User: The target is PhaE, a poly(3-hydroxyalkanoate) polymerase subunit from Latilactobacillus: MSVKADQLSTQEYIVRWNQFLERFIVFETVFSEYTRTSKNIIKGRCLVDENLESLNEYFQRNLRVFKQFIDQATLLNPPKELREINRQLQLVMTDYVSSAEAMVTAFNEGDELNLYQKLTTSRQQQKSLRIRISELLNQIAVFKTQAVK

The starting design is a 94-residue minibinder: MSAAERLKILAKYTEIALETKDEVKRLQAGLQILKLLRDAFDEEDEEDEILYIILYPFIREHRPAVIGGGPKEAMEILRKLVDYLKENIKKLES

The two are predicted to dock like this:
Amino acid sequence: MSVKADQLSTQEYIVRWNQFLERFIVFETVFSEYTRTSKNIIKGRCLVDENLESLNEYFQRNLRVFKQFIDQATLLNPPKELREINRQLQLVMTDYVSSAEAMVTAFNEGDELNLYQKLTTSRQQQKSLRIRISELLNQIAVFKTQAVK
Amino acid sequence: MSAAERLKILAKYTEIALETKDEVKRLQAGLQILKLLRDAFDEEDEEDEILYIILYPFIREHRPAVIGGGPKEAMEILRKLVDYLKENIKKLES
């Protein structure tokens, strides 16, 4: 017996994405700070008593919470008309987690030049994914605006 | 676009997101906030760097509360963000 799958109304679905977006924006600022600070440490420009290992441990704790947050978002049961947009959002979110995980993998390899390059590549990837998230969420907003019912 | 103008846009959409009762309008405001922050954190032009320098201290101060807090705490931080942005707009334009 399935105990889930109550389909959300379009209004309820938008409420859930508003809650998501609020938290996602905050996680993005954490990822941005991590990458900028890590790059500064690698370049020898660190002006605080901070090192890559401590910073990476903090980042990994936040990434763990982020993954749980993303898992919750992928469980949404969208309105029928929005199922394809929802599927694409789930794929983009999965790719976002993978891109963030690549930054941890690069740290564990221990080569600072390699880490610098991987941080740069992963942030470019994440930038593209954020653009896609914005496009998909805007399509949901447009759909609701056009709905007569 | 100058840093002051970008901060005004950010403050405008943050206020809309706080005050609106229309969830579509809230989503659209949130997407504008995300777009502006994306440009600030991923772009390398001088105005984006100025925007980052202004935003970074606020983000660092409130980050633990936003990540670990609930909806009520998030709303309080967003209200503080609006005040913070308005103060910095004044400094940039003086």
């Amino acid at each position: 017996m399935s105990v889930k799958a109550d389909q959300l109304s379009t209004q309820e679905y938008i409420v859930r994405w508003n809650q998501f977006l609020e938290r996602f924006i905050v996680f993005e600022t954490v990822f941005s700070e991590y990458t900028r600070t890590s790059k500064n440490i690698i370049k020898g420009r660190c002006l605080v008593d901070e090192n890559l290992e401590s910073l990476n441990e903090y980042f990994q704790r936040n990434l763990r919470v982020f993954k749980q947050f993303i898992d919750q978002a992928t469980l949404l049961n969208p309105p029928k008309e929005l199922r394809e947009i929802n599927r694409q959002l789930q794929l983009v979110m999965t790719d976002y987690v993978s891109s963030a995980e690549a930054m941890v993998t690069a740290f564990n390899e221990g080569d600072e030049l390699n880490l610098y390059q991987k941080l740069t590549t992963s942030r470019q990837q994440q930038k593209s994914l954020r653009i896609r998230i914005s496009e998909l969420l805007n399509q949901i907003a447009v759909f609701k605006t056009q709905a007569v019912k | 676009m100058s840093a002051a103008e970008r901060l005004k846009i950010l403050a405008k959409y943050t206020e809309i997101a706080l005050e609106t009762k229309d969830e579509v309008k809230r989503l659209q405001a949130g997407l504008q906030i995300l777009k502006l922050l994306r440009d600030a954190f991923d772009e390398e032009d001088e105005e984006d760097e100025i925007l980052y320098i202004i935003l970074y201290p606020f983000i660092r101060e409130h980050r633990p509360a936003v990540i670990g807090g609930g909806p009520k705490e998030a709303m309080e931080i967003l209200r503080k963000l609006v005040d913070y942005l308005k103060e910095n707009i004044k400094k940039l334009e003086s």

Where does it sit?

Expert: Binder helix 2 lies along target helices, meeting nonpolar L21, I25 and L137 amid polar N18, E28 and R130. Binder helix 3 covers target V26, T29, E33 and R36. Every structure and outcome here is predicted, with no experimental measurement behind it.

User: What does the mutant L27D/Y56K do?

Expert: It ranks far lower than the start. Binder L27 originally touches target N18 and L137, and binder Y56 meets target E33. The mutant has no reliable placement. Burying a charge at 27 is a plausible cost, but neither edit is isolated.

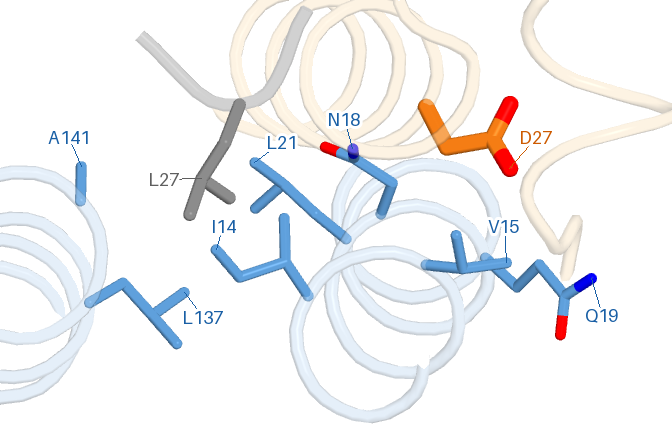
L27D on the earlier pose, with the old side chain gray, the new one orange and target residues, including N18 and L137, blue. Here and below, any dashes link polar atoms that lie close in one sampled model; the description keeps to bonds found in a majority of the models.

User: And R26T/V66Q?

Expert: Computed binding goes down. Position 26 still touches target N18, while glutamine 66 keeps target V26, adds V30 and hydrogen-bonds to Y58. Binder E23 and L27 each lose some contact with target N18, which may outweigh those gains.

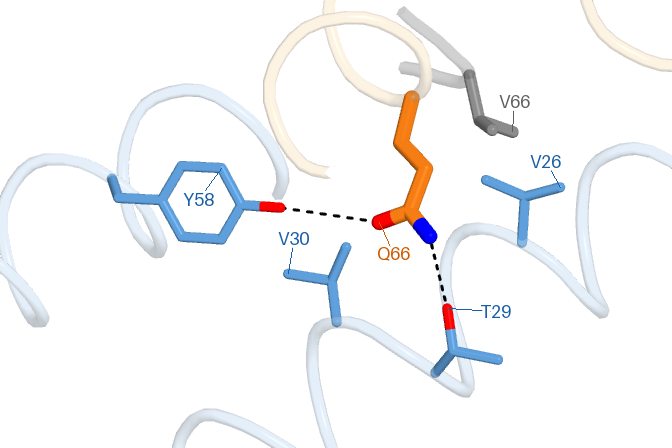
V66Q near target V26, V30 and Y58, with the old binder laid onto the new pose.

User: How does K12E/Y56R fare?

Expert: It ranks about level with the start. Position 12 makes no lasting target contact either way. Arginine 56 only grazes target E33, where tyrosine rested, so the opposite charges yield no salt bridge.

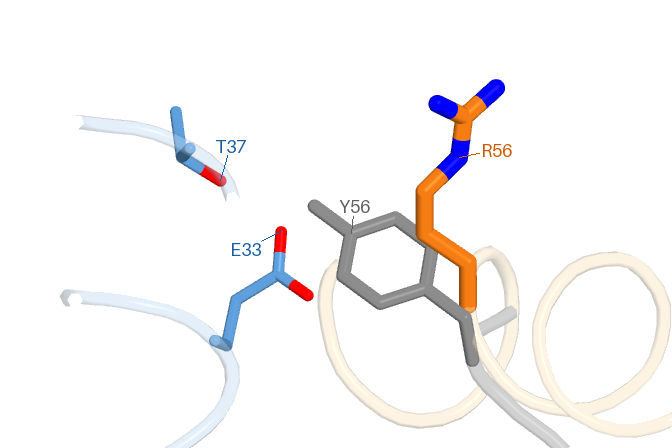
Y56R beside target E33 and T37.

User: What about D42S/G69W?

Expert: Computed binding holds steady. Serine 42 gives up salt bridges to target R123 and R130 but also removes a negative charge near target E28, perhaps an even trade. Position 69, in a loop, goes from brushing target R23 to making a backbone hydrogen bond with it.

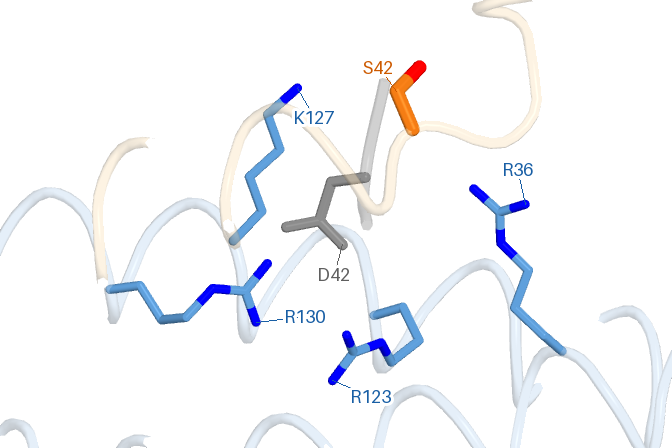
D42S among target R36, R123 and R130.

User: What happens with V24W/V66Y?

Expert: The rank hardly moves. Tryptophan 24 keeps target A141 and K144 and adds T10, I14 and I140; tyrosine 66 extends from target V26 to V30. Binder L31 and L34 lose target L21 and I25, respectively, possibly offsetting the rings' wider reach.

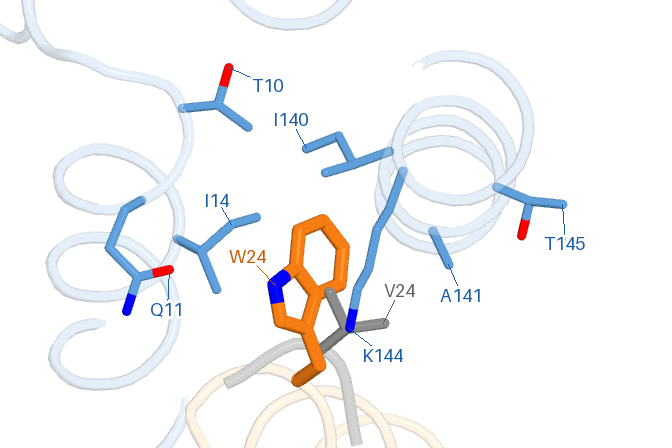
V24W with target I14, I140, A141 and K144.

User: And L31M/I59Q?

Expert: It is a comparable predicted binder. Methionine 31 retains target L137 and N138 but loses L21 and S134. Where isoleucine 59 leaned on target T29, glutamine hydrogen-bonds to that residue's backbone and touches target E33, suggesting that a polar group suits this spot too.

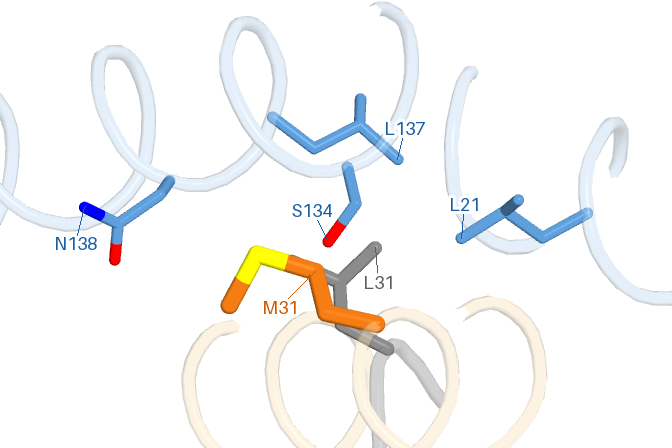
L31M beside target L21, S134, L137 and N138.

User: How does R26Y/L27F compare?

Expert: It underperforms the start in silico by a wide margin. Tyrosine 26 keeps target N18 and adds a hydrogen bond to E22. Phenylalanine 27 reaches target W17, L21 and I140 but loses L137 and the backbone hydrogen bond to N18. Those losses may matter, though either edit could be responsible.

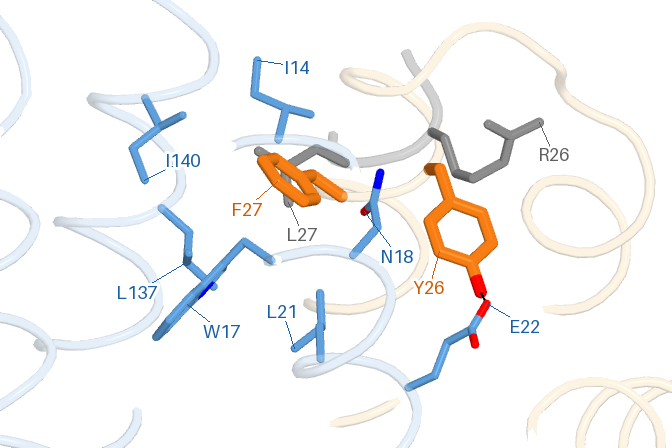
R26Y/L27F near target W17, N18, E22 and L137.

User: What does E23P/L31Q do?

Expert: This mutant is a poorer predicted binder. Proline 23 keeps the backbone hydrogen bond to target N18 but loses glutamate's side-chain bond there and its contact with Q11. Glutamine 31 lets go of target L21 and L137, and binder D42 loses its salt bridges. Both polar and hydrophobic losses could contribute.

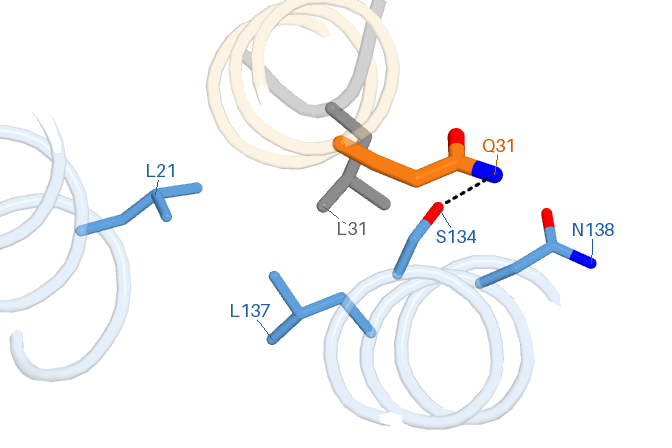
L31Q with target L21, S134, L137 and N138.

User: And L27Y/E43Q?

Expert: Computed binding drops sharply, leaving the start as the best design so far. No dependable pose emerges. Tyrosine's polar-tipped ring may fit badly in leucine's place by target L137, and glutamine 43 cannot keep glutamate's salt bridge to target K127.

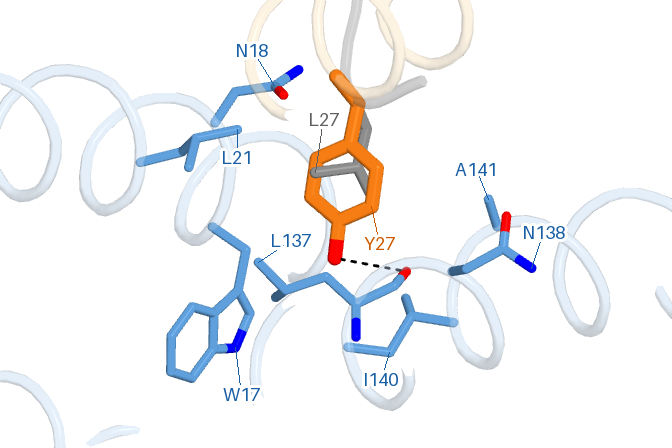
L27Y among target W17, N18, L21 and L137.

User: What about R38Y/I67N?

Expert: Its rank is essentially unchanged. Tyrosine 38 lies against target K127, as arginine did, and also meets R130. Asparagine 67 turns a glancing contact with target N62 into a hydrogen bond, without evident net benefit.

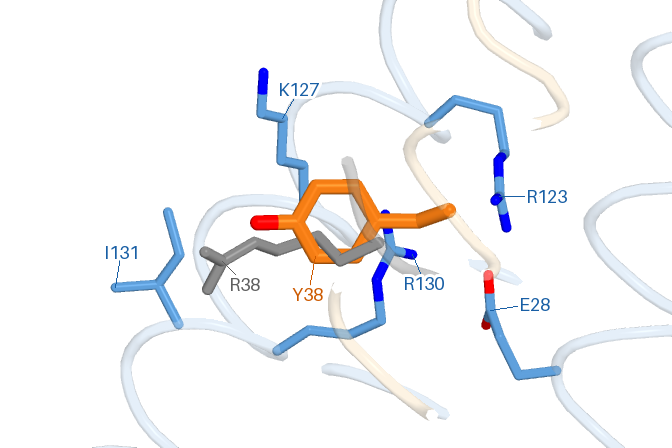
R38Y beside target K127 and R130.

User: How does R38S/L78Y fare?

Expert: It ranks higher and becomes the best design so far. Serine 38 trades arginine's contact with target K127 for hydrogen bonds to E28 and R130; a small hydroxyl plausibly suits this largely positive patch. On binder helix 4, tyrosine 78 reaches target E22, where leucine had no stable contact. Either edit may drive the gain, and both carry forward.

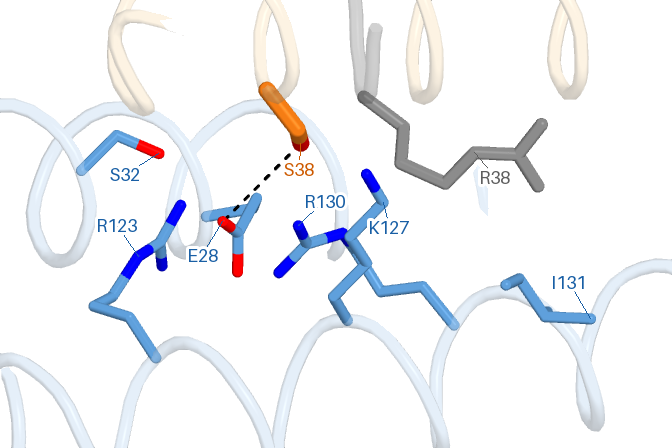
R38S near target E28, K127 and R130.

User: What does Y56V/I67Q do on that background?

Expert: Computed binding stays about the same. The shorter valine 56 loses target V48 and only skims E33, while glutamine 67 loosens isoleucine's contacts with target Y58 and N62. A new salt bridge from binder R60 to target E33 may compensate.

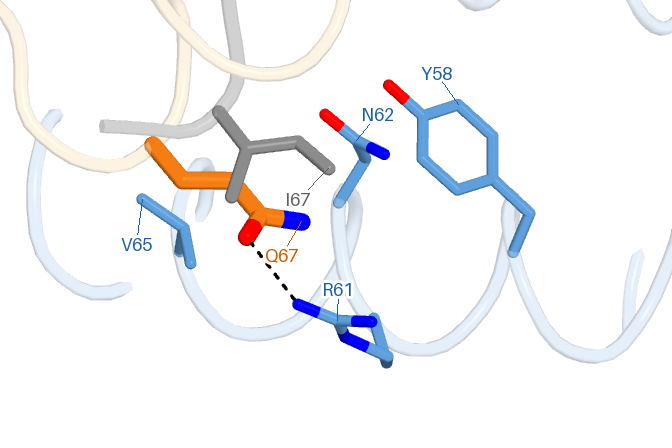
I67Q beside target Y58, N62 and V65.

User: And S38N/I59N?

Expert: It roughly ties the best design so far. Asparagine 38 preserves the hydrogen bond to target R130 but not to E28, suggesting that the latter is dispensable. Asparagine 59 loses target E33 but stays against T29 and hydrogen-bonds to it.

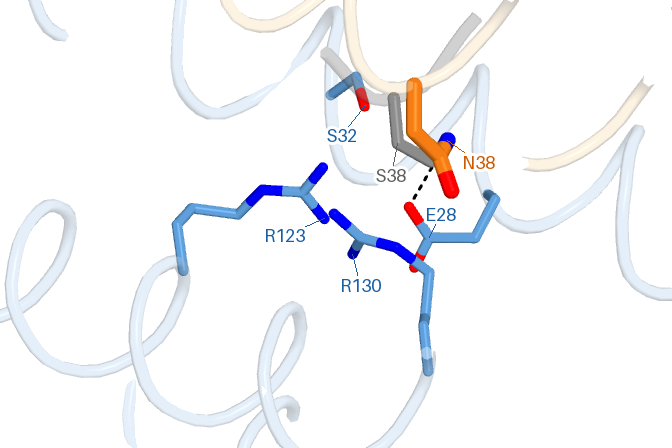
S38N with target E28 and R130.

User: How does L31Y/Y52E compare?

Expert: It performs similarly in silico. Tyrosine 31 loses target L137 and scarcely reaches L21 and S134. Glutamate 52 gives up target L47 and N40 and forms a salt bridge with R36, while binder E49 loses its own. The contacts do not explain why these losses cost so little.

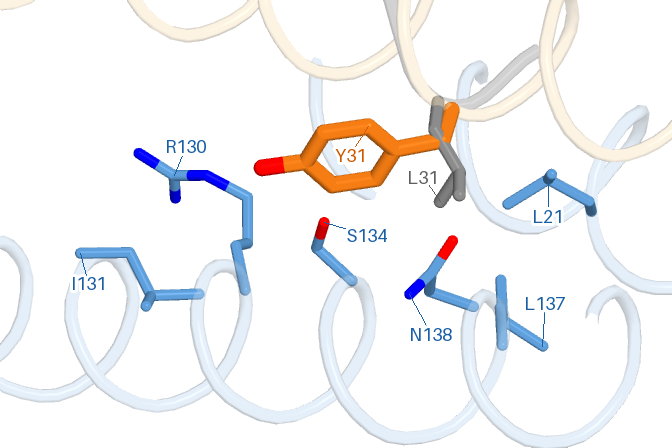
L31Y near target L21, S134 and L137.

User: What happens with L27F/E44R?

Expert: There is no clear shift in rank. Phenylalanine 27 loses the backbone hydrogen bond to target N18 but keeps L137 and adds I14, L21 and A141. Arginine 44 forfeits a salt bridge to target K127. Phenylalanine can therefore be accommodated; retaining target L137 might distinguish this mutant from R26Y/L27F, but the partner edit and background also differ.

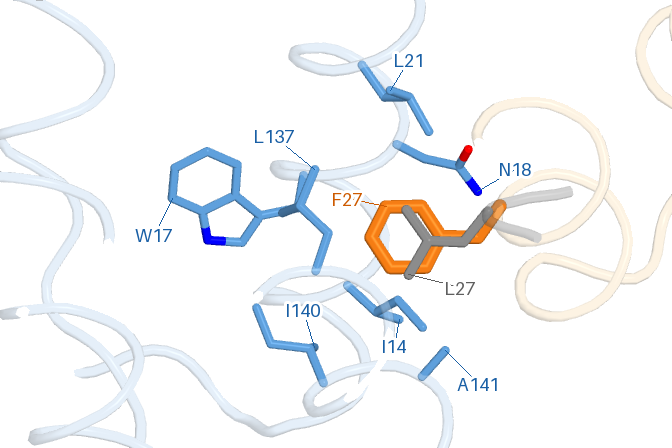
L27F among target I14, W17, N18 and L137.

User: And R26H/L27M?

Expert: Predicted binding is little changed. Histidine 26 stays against target N18 and adds a hydrogen bond to E22. Flexible, nonpolar methionine 27 exchanges target W17 for I14 while preserving L137 and the backbone bond to N18, apparently filling leucine's role.

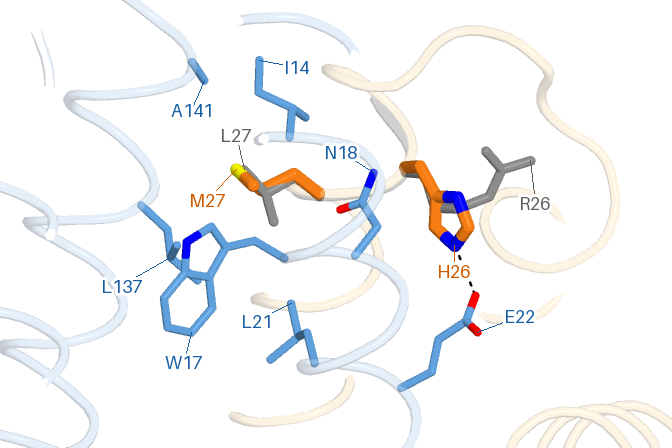
R26H/L27M beside target I14, N18, E22 and L137.

User: What about Y56R/K91E?

Expert: It ranks alongside R38S/L78Y, which remains the best design so far. Arginine 56 replaces tyrosine's packing against target E33 and V48 with salt bridges to E33 and E50. Binder R63 loses its bridge to target E50, so the pairing may simply be redistributed. Position 91 has no persistent target contact either way.

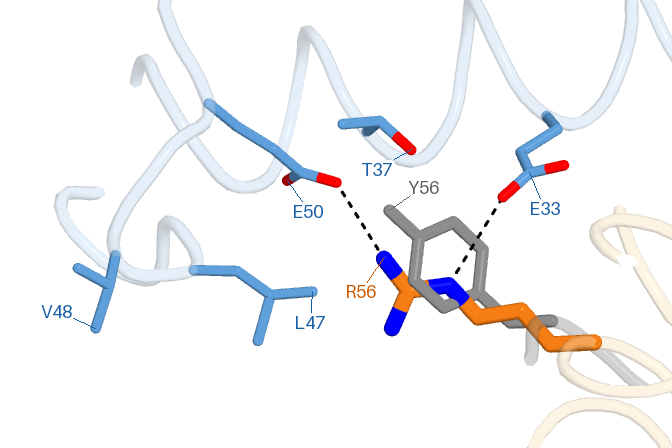
Y56R with target E33, V48 and E50.

User: How does E43S/R63A fare?

Expert: It outperforms the best design so far in silico, and both edits are kept. Serine 43 replaces a salt bridge to target R36 with a backbone hydrogen bond. Alanine 63 sheds target Y58 and the bridges to E33 and E50, only brushing V26 and V30. Smaller side chains may let the helices settle differently, as binder Q28 now meets target A141 and binder F41 meets target T29. Neither edit can be credited alone.

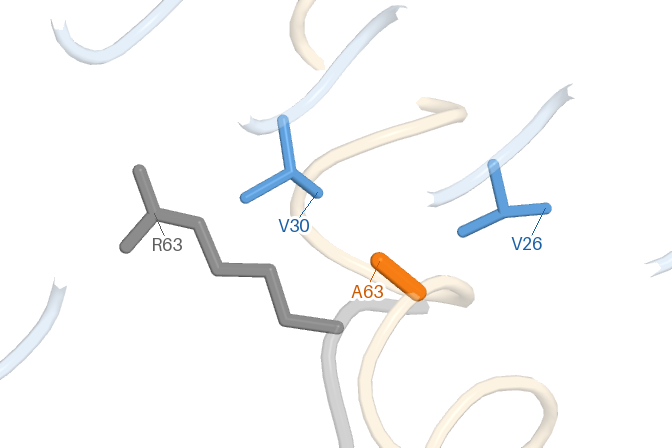
R63A near target V26 and V30, with the old binder laid onto the new pose.

User: Which design is best overall?

Expert: R38S/E43S/R63A/L78Y, a far better predicted binder than the start: MSAAERLKILAKYTEIALETKDEVKRLQAGLQILKLLSDAFDSEDEEDEILYIILYPFIREHAPAVIGGGPKEAMEIYRKLVDYLKENIKKLES

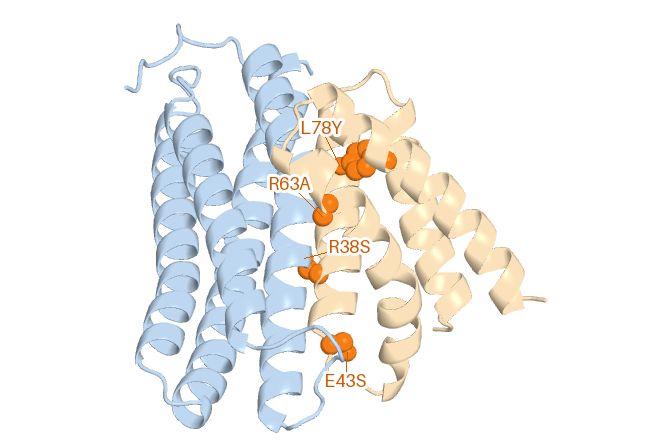
The final complex, with the target pale blue, the binder pale orange and side chains that differ from the start as orange spheres.

User: What does this target want from a binder?

Expert: The predictions favor a nonpolar face on helix 2, with binder L27, L31 and L34 covering target W17, L21, I25 and L137, and binder E23 hydrogen-bonding to target N18. Position 27 appears most sensitive, although every edit comes paired: leucine or methionine fits, phenylalanine depends on context, and mutants carrying aspartate or tyrosine rank far lower. The pairs R26Y/L27F, E23P/L31Q and R26T/V66Q are also best avoided.

Around that core, they favor a small, neutral hydrogen-bonding side chain at 38, facing target R130, together with tyrosine at 78 against target E22. They also favor serine at 43, by target R36, combined with alanine at 63. Binder positions 56, 59 and 67 accept varied chemistry. Extra bulk or added salt bridges do not reliably raise computed binding, particularly when existing contacts are lost in exchange.